# Recognition of an XkdX family protein by an antibody Fv

The target is an XkdX family protein from Fructobacillus, or possibly one domain of it.

Target sequence: MDKKYYWKNKRTDNEGKSIYLLKSPFGYISQDSIWQKFSDMSDSVTAFTEEEVIKWGYNPENYVKKEVEND

Starting Fv: VH: QVQLVQSGAEVKKPGSSVKVSCKASGYTFTNDVVNWVRQAPGQGLEYLGIIIVNIDFTNYNEKFKGRVTITADKSTSTAYMELSSLRSEDTAVYYCARQEFASSVSEVTSLVWGQGTMVTVSS VL: DVVMTQSPLSLPVTLGQPASISCRSSQSHLNPLISTLLYWFQQRPGQSPRRLIYQVSNRDSGVPDRFSGSGSGTDFTLKISRVEAEDVGVYYCMQPHGFLWTFGQGTKLEIK

Predicted starting complex, target first:
């Protein structure tokens, strides 16, 4: 499975903000509430394969997969 | 060999702002990540926040949210940290620490520190 | 909020003797892979910090093999097998959480 998606948590944070899977500067997948526009972020930080997501201990069923824009 | 040079020491009055710079030379960062850390006299290290330069993504320690702004100028390889509404307890040495964004946990990227900038807040 | 707790905060050691510094993370629910992202920093007197150990147990470039790190879960240890005069300074553990760093309080190592 080589296709990459954006991964939006089905739940929001305590302030109602969207939570996404994001690449940490230390090279692992983390999640955080985005306080700036998602479209301003690079795909290299925001897009992952399902295999990568599972590897880092996230359950794909907790997330909505979103197609990467501009195929 | 990369060198990070920070701006010189500053003496500030309470209520004012300070902007510390951190310029990289001798190396061109591809995926520049800049961290800001401070250390009050005789105290430990305290993390302020981060900028991931290529995507202009910032995140801040909640303690400083609303008073700290981290920016970067990619063309000059210079990052900035601005702290507003200064108080005496903001007296500290301010460090930048820069690295390449690691593509995986197995990629160990060098972490380089600036020399520190002393900011003194007093009447 | 994550808290990193170091022990001891002050560590007087005789030259040539071993030293041990403990670090505990308050966060116990991390993915096991992420929980191994524990770092040690050294700050010699008058100097900027430097990374000493990355990912629990790996020595950074130029770090002598008398330094070793170990641990898992929430409990981590930095050991110096034989303390030398150049080892004087403050040692910090750090764990990244998302995009932010959390430091321990620091352990000041001194020669007695």
């Amino acid at each position: 499975m080589d296709k990459k998606y954006y991964w939006k948590n089905k739940r929001t944070d305590n302030e109602g903000k969207s939570i996404y899977l994001l690449k940490s500067p230390f090279g692992y997948i983390s999640q955080d509430s985005i306080w700036q526009k998602f479209s301003d972020m690079s795909d290299s930080v925001t897009a992952f394969t399902e295999e990568e997501v599972i590897k880092w201990g996230y359950n794909p069923e907790n997330y909505v997969k979103k197609e990467v824009e501009n195929d | 060999q990369v060198q990070l040079v920070q701006s010189g020491a500053e003496v500030k009055k309470p209520g004012s702002s300070v902007k510390v710079s951190c310029k990289a030379s001798g190396y061109t960062f591809t995926n520049d990540v800049v961290n800001w850390v401070r250390q009050a006299p005789g105290q430990g290290l305290e993390y302020l926040g981060i900028i991931i330069v290529n995507i202009d993504f910032t995140n801040y320690n909640e303690k400083f949210k609303g008073r700290v702004t981290i920016t970067a100028d990619k063309s000059t390889s210079t990052a900035y940290m601005e702290l507003s509404s200064l108080r005496s307890e903001d007296t500290a040495v301010y460090y930048c620490a820069r690295q390449e964004f690691a593509s995986s946990v197995s990629e160990v990227t060098s972490l380089v520190w600036g020399q520190g900038t002393m900011v003194t807040v007093s009447s | 909020d994550v808290v990193m707790t170091q022990s001891p905060l002050s560590l007087p050691v005789t030259l040539g003797q071993p030293a041990s510094i403990s670090c505990r993370s308050s966060q116990s629910h991390l993915n096991p892979l992420i929980s191994t992202l524990l770092y040690w920093f050294q700050q010699r007197p008058g100097q900027s910090p430097r990374r000493l150990i990355y990912q629990v147990s790996n020595r950074d470039s130029g770090v002598p093999d008398r330094f070793s790190g170990s641990g898992s879960g929430t409990d981590f240890t930095l050991k110096i097998s034989r303390v030398e005069a150049e080892d004087v300074g403050v040692y910090y553990c750090m764990q990244p959480h998302g995009f932010l760093w959390t430091f321990g309080q620091g352990t000041k190592l001194e020669i007695k």

The site centres on the target's P25–F26 loop and the strands flanking it, which carry L22, K23, Y28 and D32. It extends to loop residues around M41 and to the helical residues V45 and W56.

Antibody residues are marked HC (heavy chain) or LC (light chain), and unmarked residues belong to the target. Numbering is sequential along each chain and follows no antibody scheme. Each candidate makes one swap in the reference, the best design so far. All structures and outcomes here are computed predictions, with no experimental test behind them.

## LC G98E

LC G98, in CDR-L3, hydrogen-bonds to Y28 through its backbone. With glutamate here, the candidate is predicted to bind far worse. No reliable pose emerges, so the cause is uncertain: the position may lack room for a side chain or need glycine's backbone freedom.

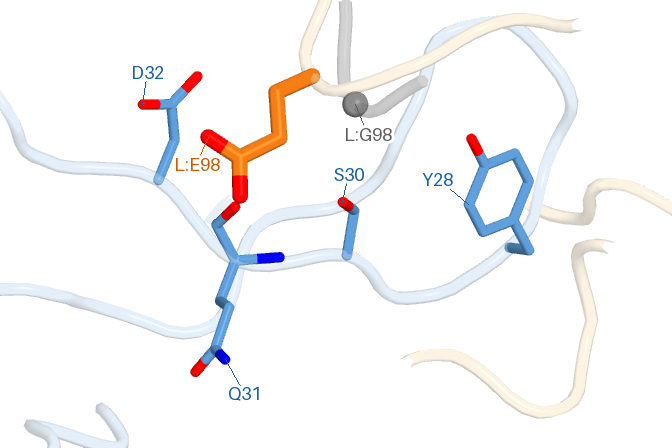
LC G98E overlaid on the reference pose, with the old residue in gray, the new in orange, and target Y28, S30, Q31 and D32 in blue. Dashes in these pictures mark polar contacts in a single prediction; only those that persist from model to model count as bonds in the text.

## HC I55D

HC I55, in CDR-H2, rests against V45. The swap to aspartate is predicted to bind better, and this candidate becomes the reference. HC D55 hydrogen-bonds to both the backbone and the side chain of S42, suggesting that the carboxylate satisfies donors that isoleucine cannot use.

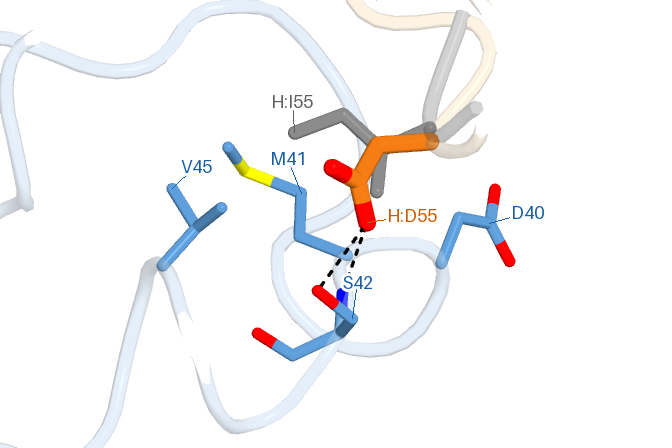
HC I55D beside target D40, M41, S42 and V45.

## HC T58L

HC T58, also in CDR-H2, only grazes W35 and Q36. A leucine candidate is predicted to bind worse. Its backbone bonds to Q36, but HC D55 loses its bond to the S42 backbone while gaining packing on S42 and V45. The larger side chain may shift the loop.

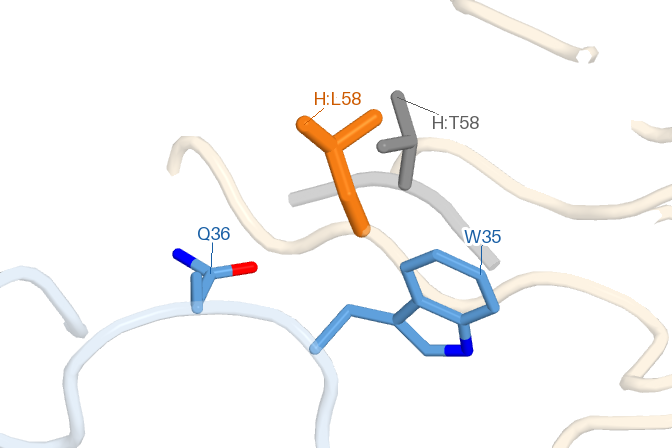
HC T58L near target W35 and Q36.

## HC T58S

Serine next replaces the same threonine at the fringe of W35 and Q36. Predicted binding is about the same, and the reference stands. HC S58 makes no lasting target contact, so threonine's light touch probably contributes little.

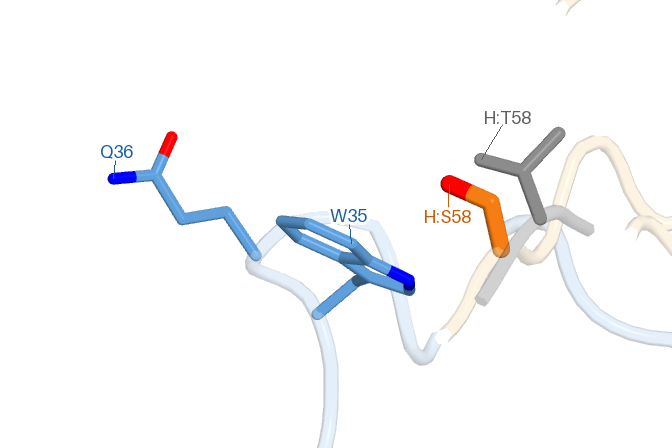
HC T58S near target W35 and Q36.

## HC D55V

Valine replaces the aspartate that bonds to S42. This candidate is predicted to bind worse. HC V55 lies against M41 and S42, and backbone bonds from LC P96 to Y28 and LC G98 to S24 disappear. Nonpolar contact seems a poor substitute for the bonds to S42.

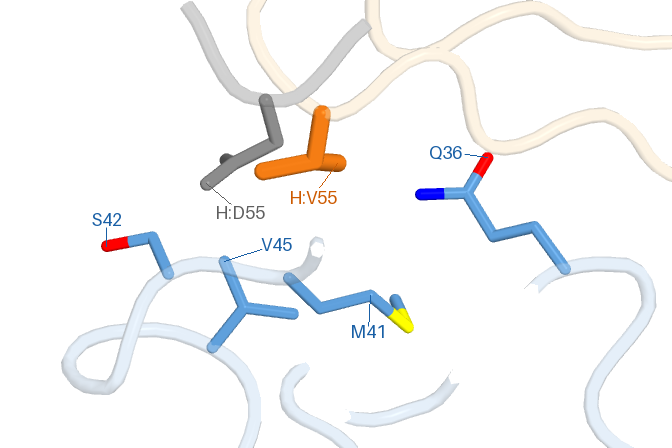
HC D55V with target Q36, M41, S42 and V45.

## HC F57E

The ring of HC F57, in CDR-H2, leans on M41. With glutamate in its place, the Fv is predicted to bind worse. HC E57 merely skims target I34 through K37, HC I52 leaves P25, and LC P96 loses its bond to Y28. A charged group probably cannot replace the ring's hydrophobic packing.

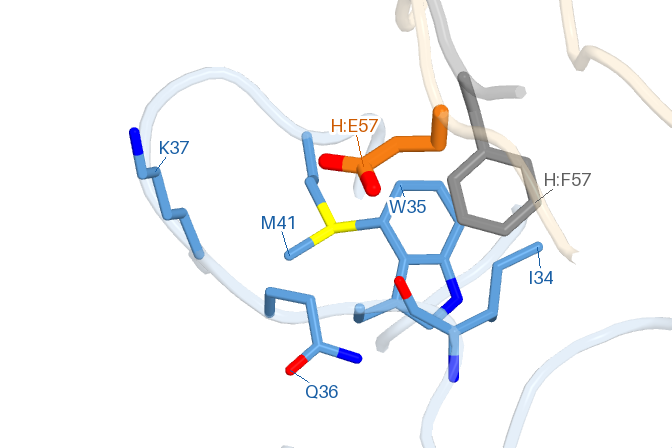
HC F57E with target I34, W35, Q36, K37 and M41.

## LC I34Y

LC I34, in CDR-L1, nestles against Y28 and W56. Swapping it for tyrosine gives a candidate predicted to bind far worse. There is no dependable pose to interpret, though a bulky ring could plausibly crowd the two target aromatics.

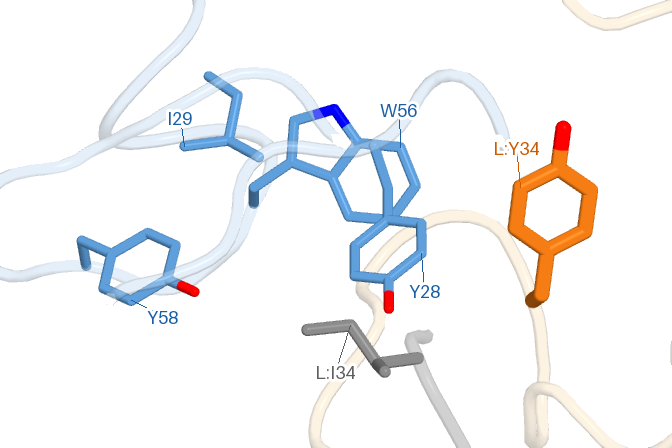
LC I34Y overlaid on the reference pose, with target Y28, I29, W56 and Y58.

## HC F57Y

This swap adds a hydroxyl to the ring that touches M41. The candidate is predicted to bind better and takes over as the reference. HC Y57 hydrogen-bonds to D32 and packs against target L22, D32, I34 and M41. Other contacts rearrange: HC I50 reaches P25 and LC L33 reaches K55, for example, while LC I34 leaves Y28. The hydroxyl likely anchors the ring while preserving its nonpolar contacts.

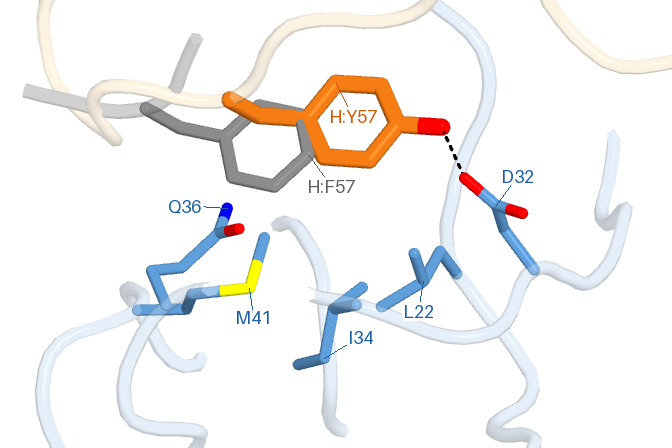
HC F57Y among target L22, D32, I34, Q36 and M41.

## HC Y57L

Leucine replaces the tyrosine that spans L22, D32 and M41. The result is predicted to bind worse. HC L57 touches Q36 and M41 but offers no bond to D32, probably the main cost. Like charges also draw near each other, HC E62 to E15 and HC K65 to K17.

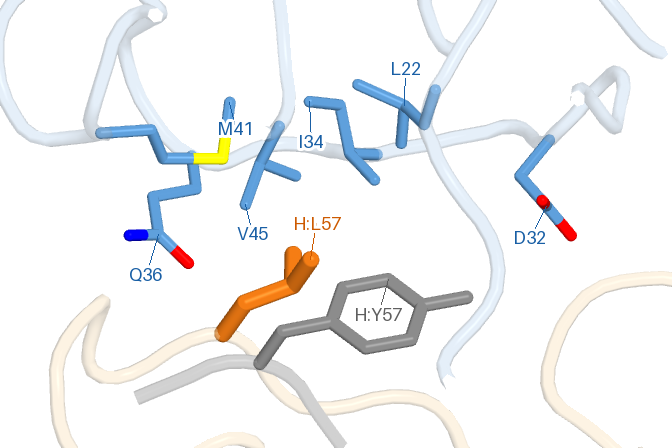
HC Y57L with target L22, D32, Q36 and M41.

## LC N31F

In the reference, LC N31 of CDR-L1 hydrogen-bonds to the K55 backbone. Phenylalanine leaves predicted binding essentially unchanged and is not kept. Its ring only brushes W56, which suggests that the lost bond is dispensable.

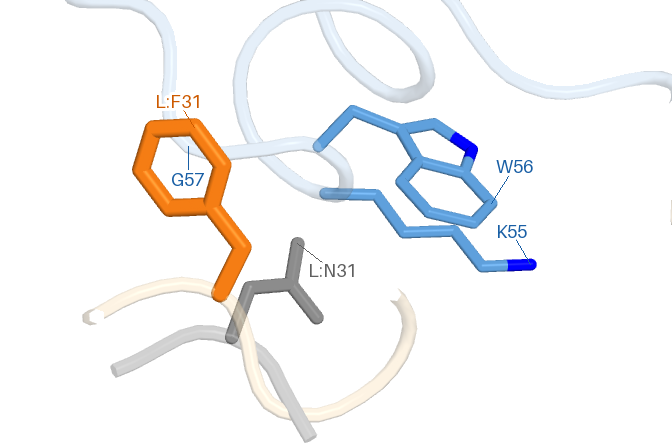
LC N31F beside target K55, W56 and G57.

## HC V105T

HC V105, in CDR-H3, sits against Y28 and W56. A threonine candidate is predicted to bind about as well, and valine stays. Threonine keeps both contacts, presumably because it has nearly the same branched shape.

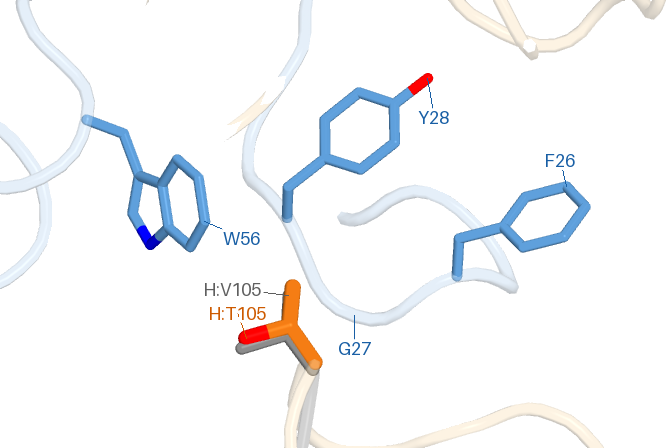
HC V105T with target F26, G27, Y28 and W56.

## LC L33E

LC L33, in CDR-L1, contacts K55 and W56. With glutamate here, the candidate is predicted to bind better, making it the new reference. LC E33 forms a salt bridge with K55 and still lies against W56. Elsewhere, HC D55 gains a backbone bond to Q36, and LC I34 regains Y28. Glutamate appears to add charge pairing while its methylenes preserve some packing.

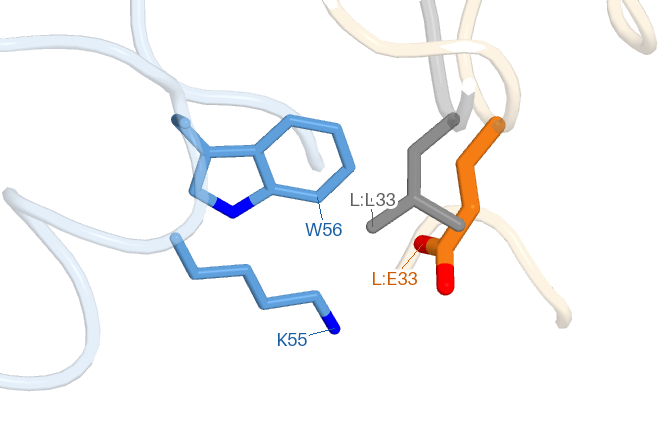
LC L33E beside target K55 and W56.

## HC A102P

HC A102, in CDR-H3, makes a backbone-to-backbone hydrogen bond with P25 and touches F26. The proline swap is predicted to bind worse. HC P102 rests on P25, but both original interactions vanish. Proline has no amide hydrogen to donate, a likely explanation for the lost bond.

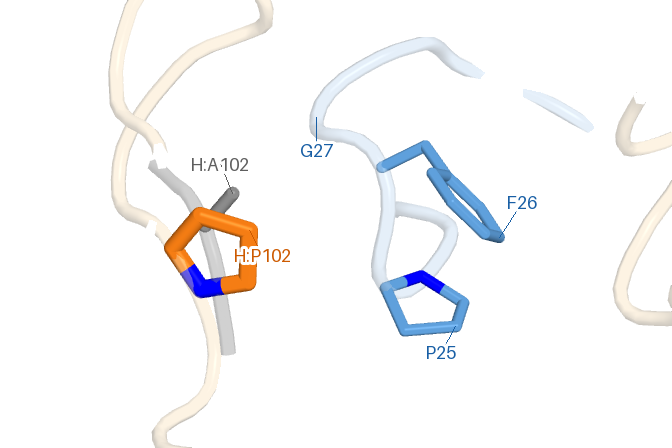
HC A102P against target P25, F26 and G27.

## HC V105E

HC V105 now touches G27 as well as Y28 and W56. A glutamate candidate is predicted to bind worse. HC E105 retains W56 and forms a salt bridge with K55, but LC E33 loses its own bridge. The two carboxylates seem to compete for one lysine, so packing on G27 and Y28 is surrendered for little return.

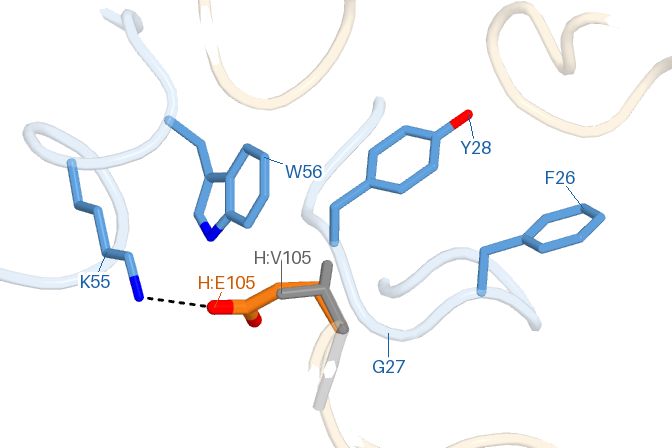
HC V105E with target G27, Y28, K55 and W56.

## HC D55I

This swap restores isoleucine where aspartate bonds to S42 and Q36 and contacts M41 and V45. The candidate is predicted to bind far worse. HC I55 keeps M41 and the backbone bond to Q36 but loses S42 and V45, while HC Y57 slips off L22 and M41. Aspartate may therefore also help seat the nearby tyrosine.

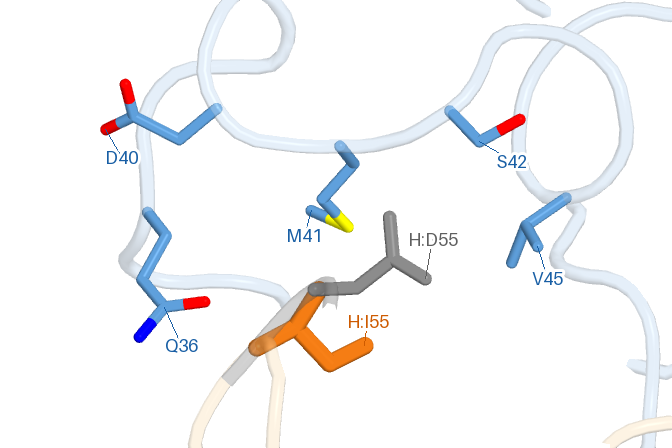
HC D55I with target Q36, D40, M41, S42 and V45.

## HC Y57W

HC Y57 packs against L22, D32 and M41 and bonds to D32. With tryptophan, the Fv is predicted to bind worse. The indole keeps those packing partners but lacks the hydrogen bond, pointing to the hydroxyl as tyrosine's advantage.

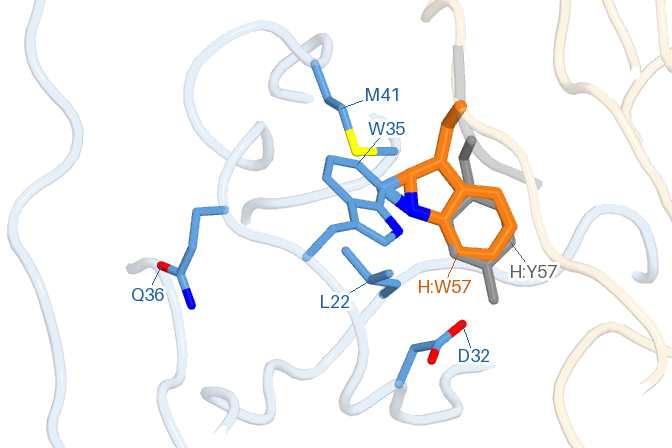
HC Y57W among target L22, D32, W35, Q36 and M41.

## HC S103D

HC S103, in CDR-H3, bonds to K23 through its backbone. Aspartate makes no appreciable difference to predicted binding, and serine is retained. The bond persists, probably because it depends little on the side chain. HC A102 gains a backbone bond with G27, while HC V105 loses contact with that glycine.

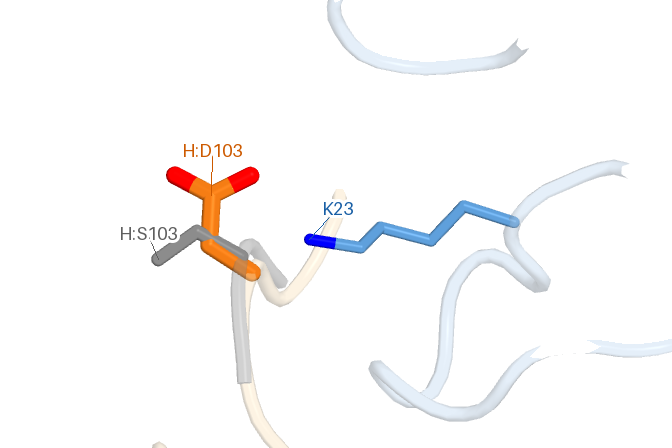
HC S103D beside target K23.

## The design with HC I55D, HC F57Y and LC L33E

The best design carries these three swaps. It is predicted to bind far better than the starting Fv, and its interface is modelled with confidence.

Final Fv: VH: QVQLVQSGAEVKKPGSSVKVSCKASGYTFTNDVVNWVRQAPGQGLEYLGIIIVNDDYTNYNEKFKGRVTITADKSTSTAYMELSSLRSEDTAVYYCARQEFASSVSEVTSLVWGQGTMVTVSS VL: DVVMTQSPLSLPVTLGQPASISCRSSQSHLNPEISTLLYWFQQRPGQSPRRLIYQVSNRDSGVPDRFSGSGSGTDFTLKISRVEAEDVGVYYCMQPHGFLWTFGQGTKLEIK

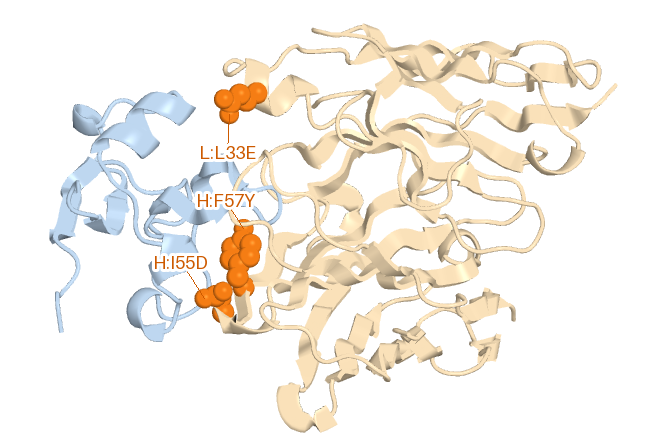
The whole complex, with the target in pale blue, the Fv in pale orange and the side chains changed from the start as orange spheres.

## What this target wants from a binder

The modelled interface surrounds P25 and F26 with hydrophobic side chains. HC V33, HC I50, HC I52 and HC F101 meet the proline, while LC Y39, LC P96 and LC W101 meet the phenylalanine. None of these is swapped, so their importance is inferred from contacts alone.

Around that core, the predictions favor side chains that combine packing with a specific polar partner: aspartate at HC 55 for S42, tyrosine at HC 57 for D32, and glutamate at LC 33 for K55. Against Y28 and W56 they favor compact branched residues, with isoleucine at LC 34 and valine or threonine at HC 105. They also favor keeping LC G98 and HC A102, whose backbones bond to the target.

The predictions tolerate HC T58S, HC S103D and LC N31F without gain. They argue against nonpolar replacements at HC 55, loss of the tyrosine at HC 57, added bulk at HC 58 or LC 34, glutamate at LC 98, proline at HC 102, and a second acid competing for K55.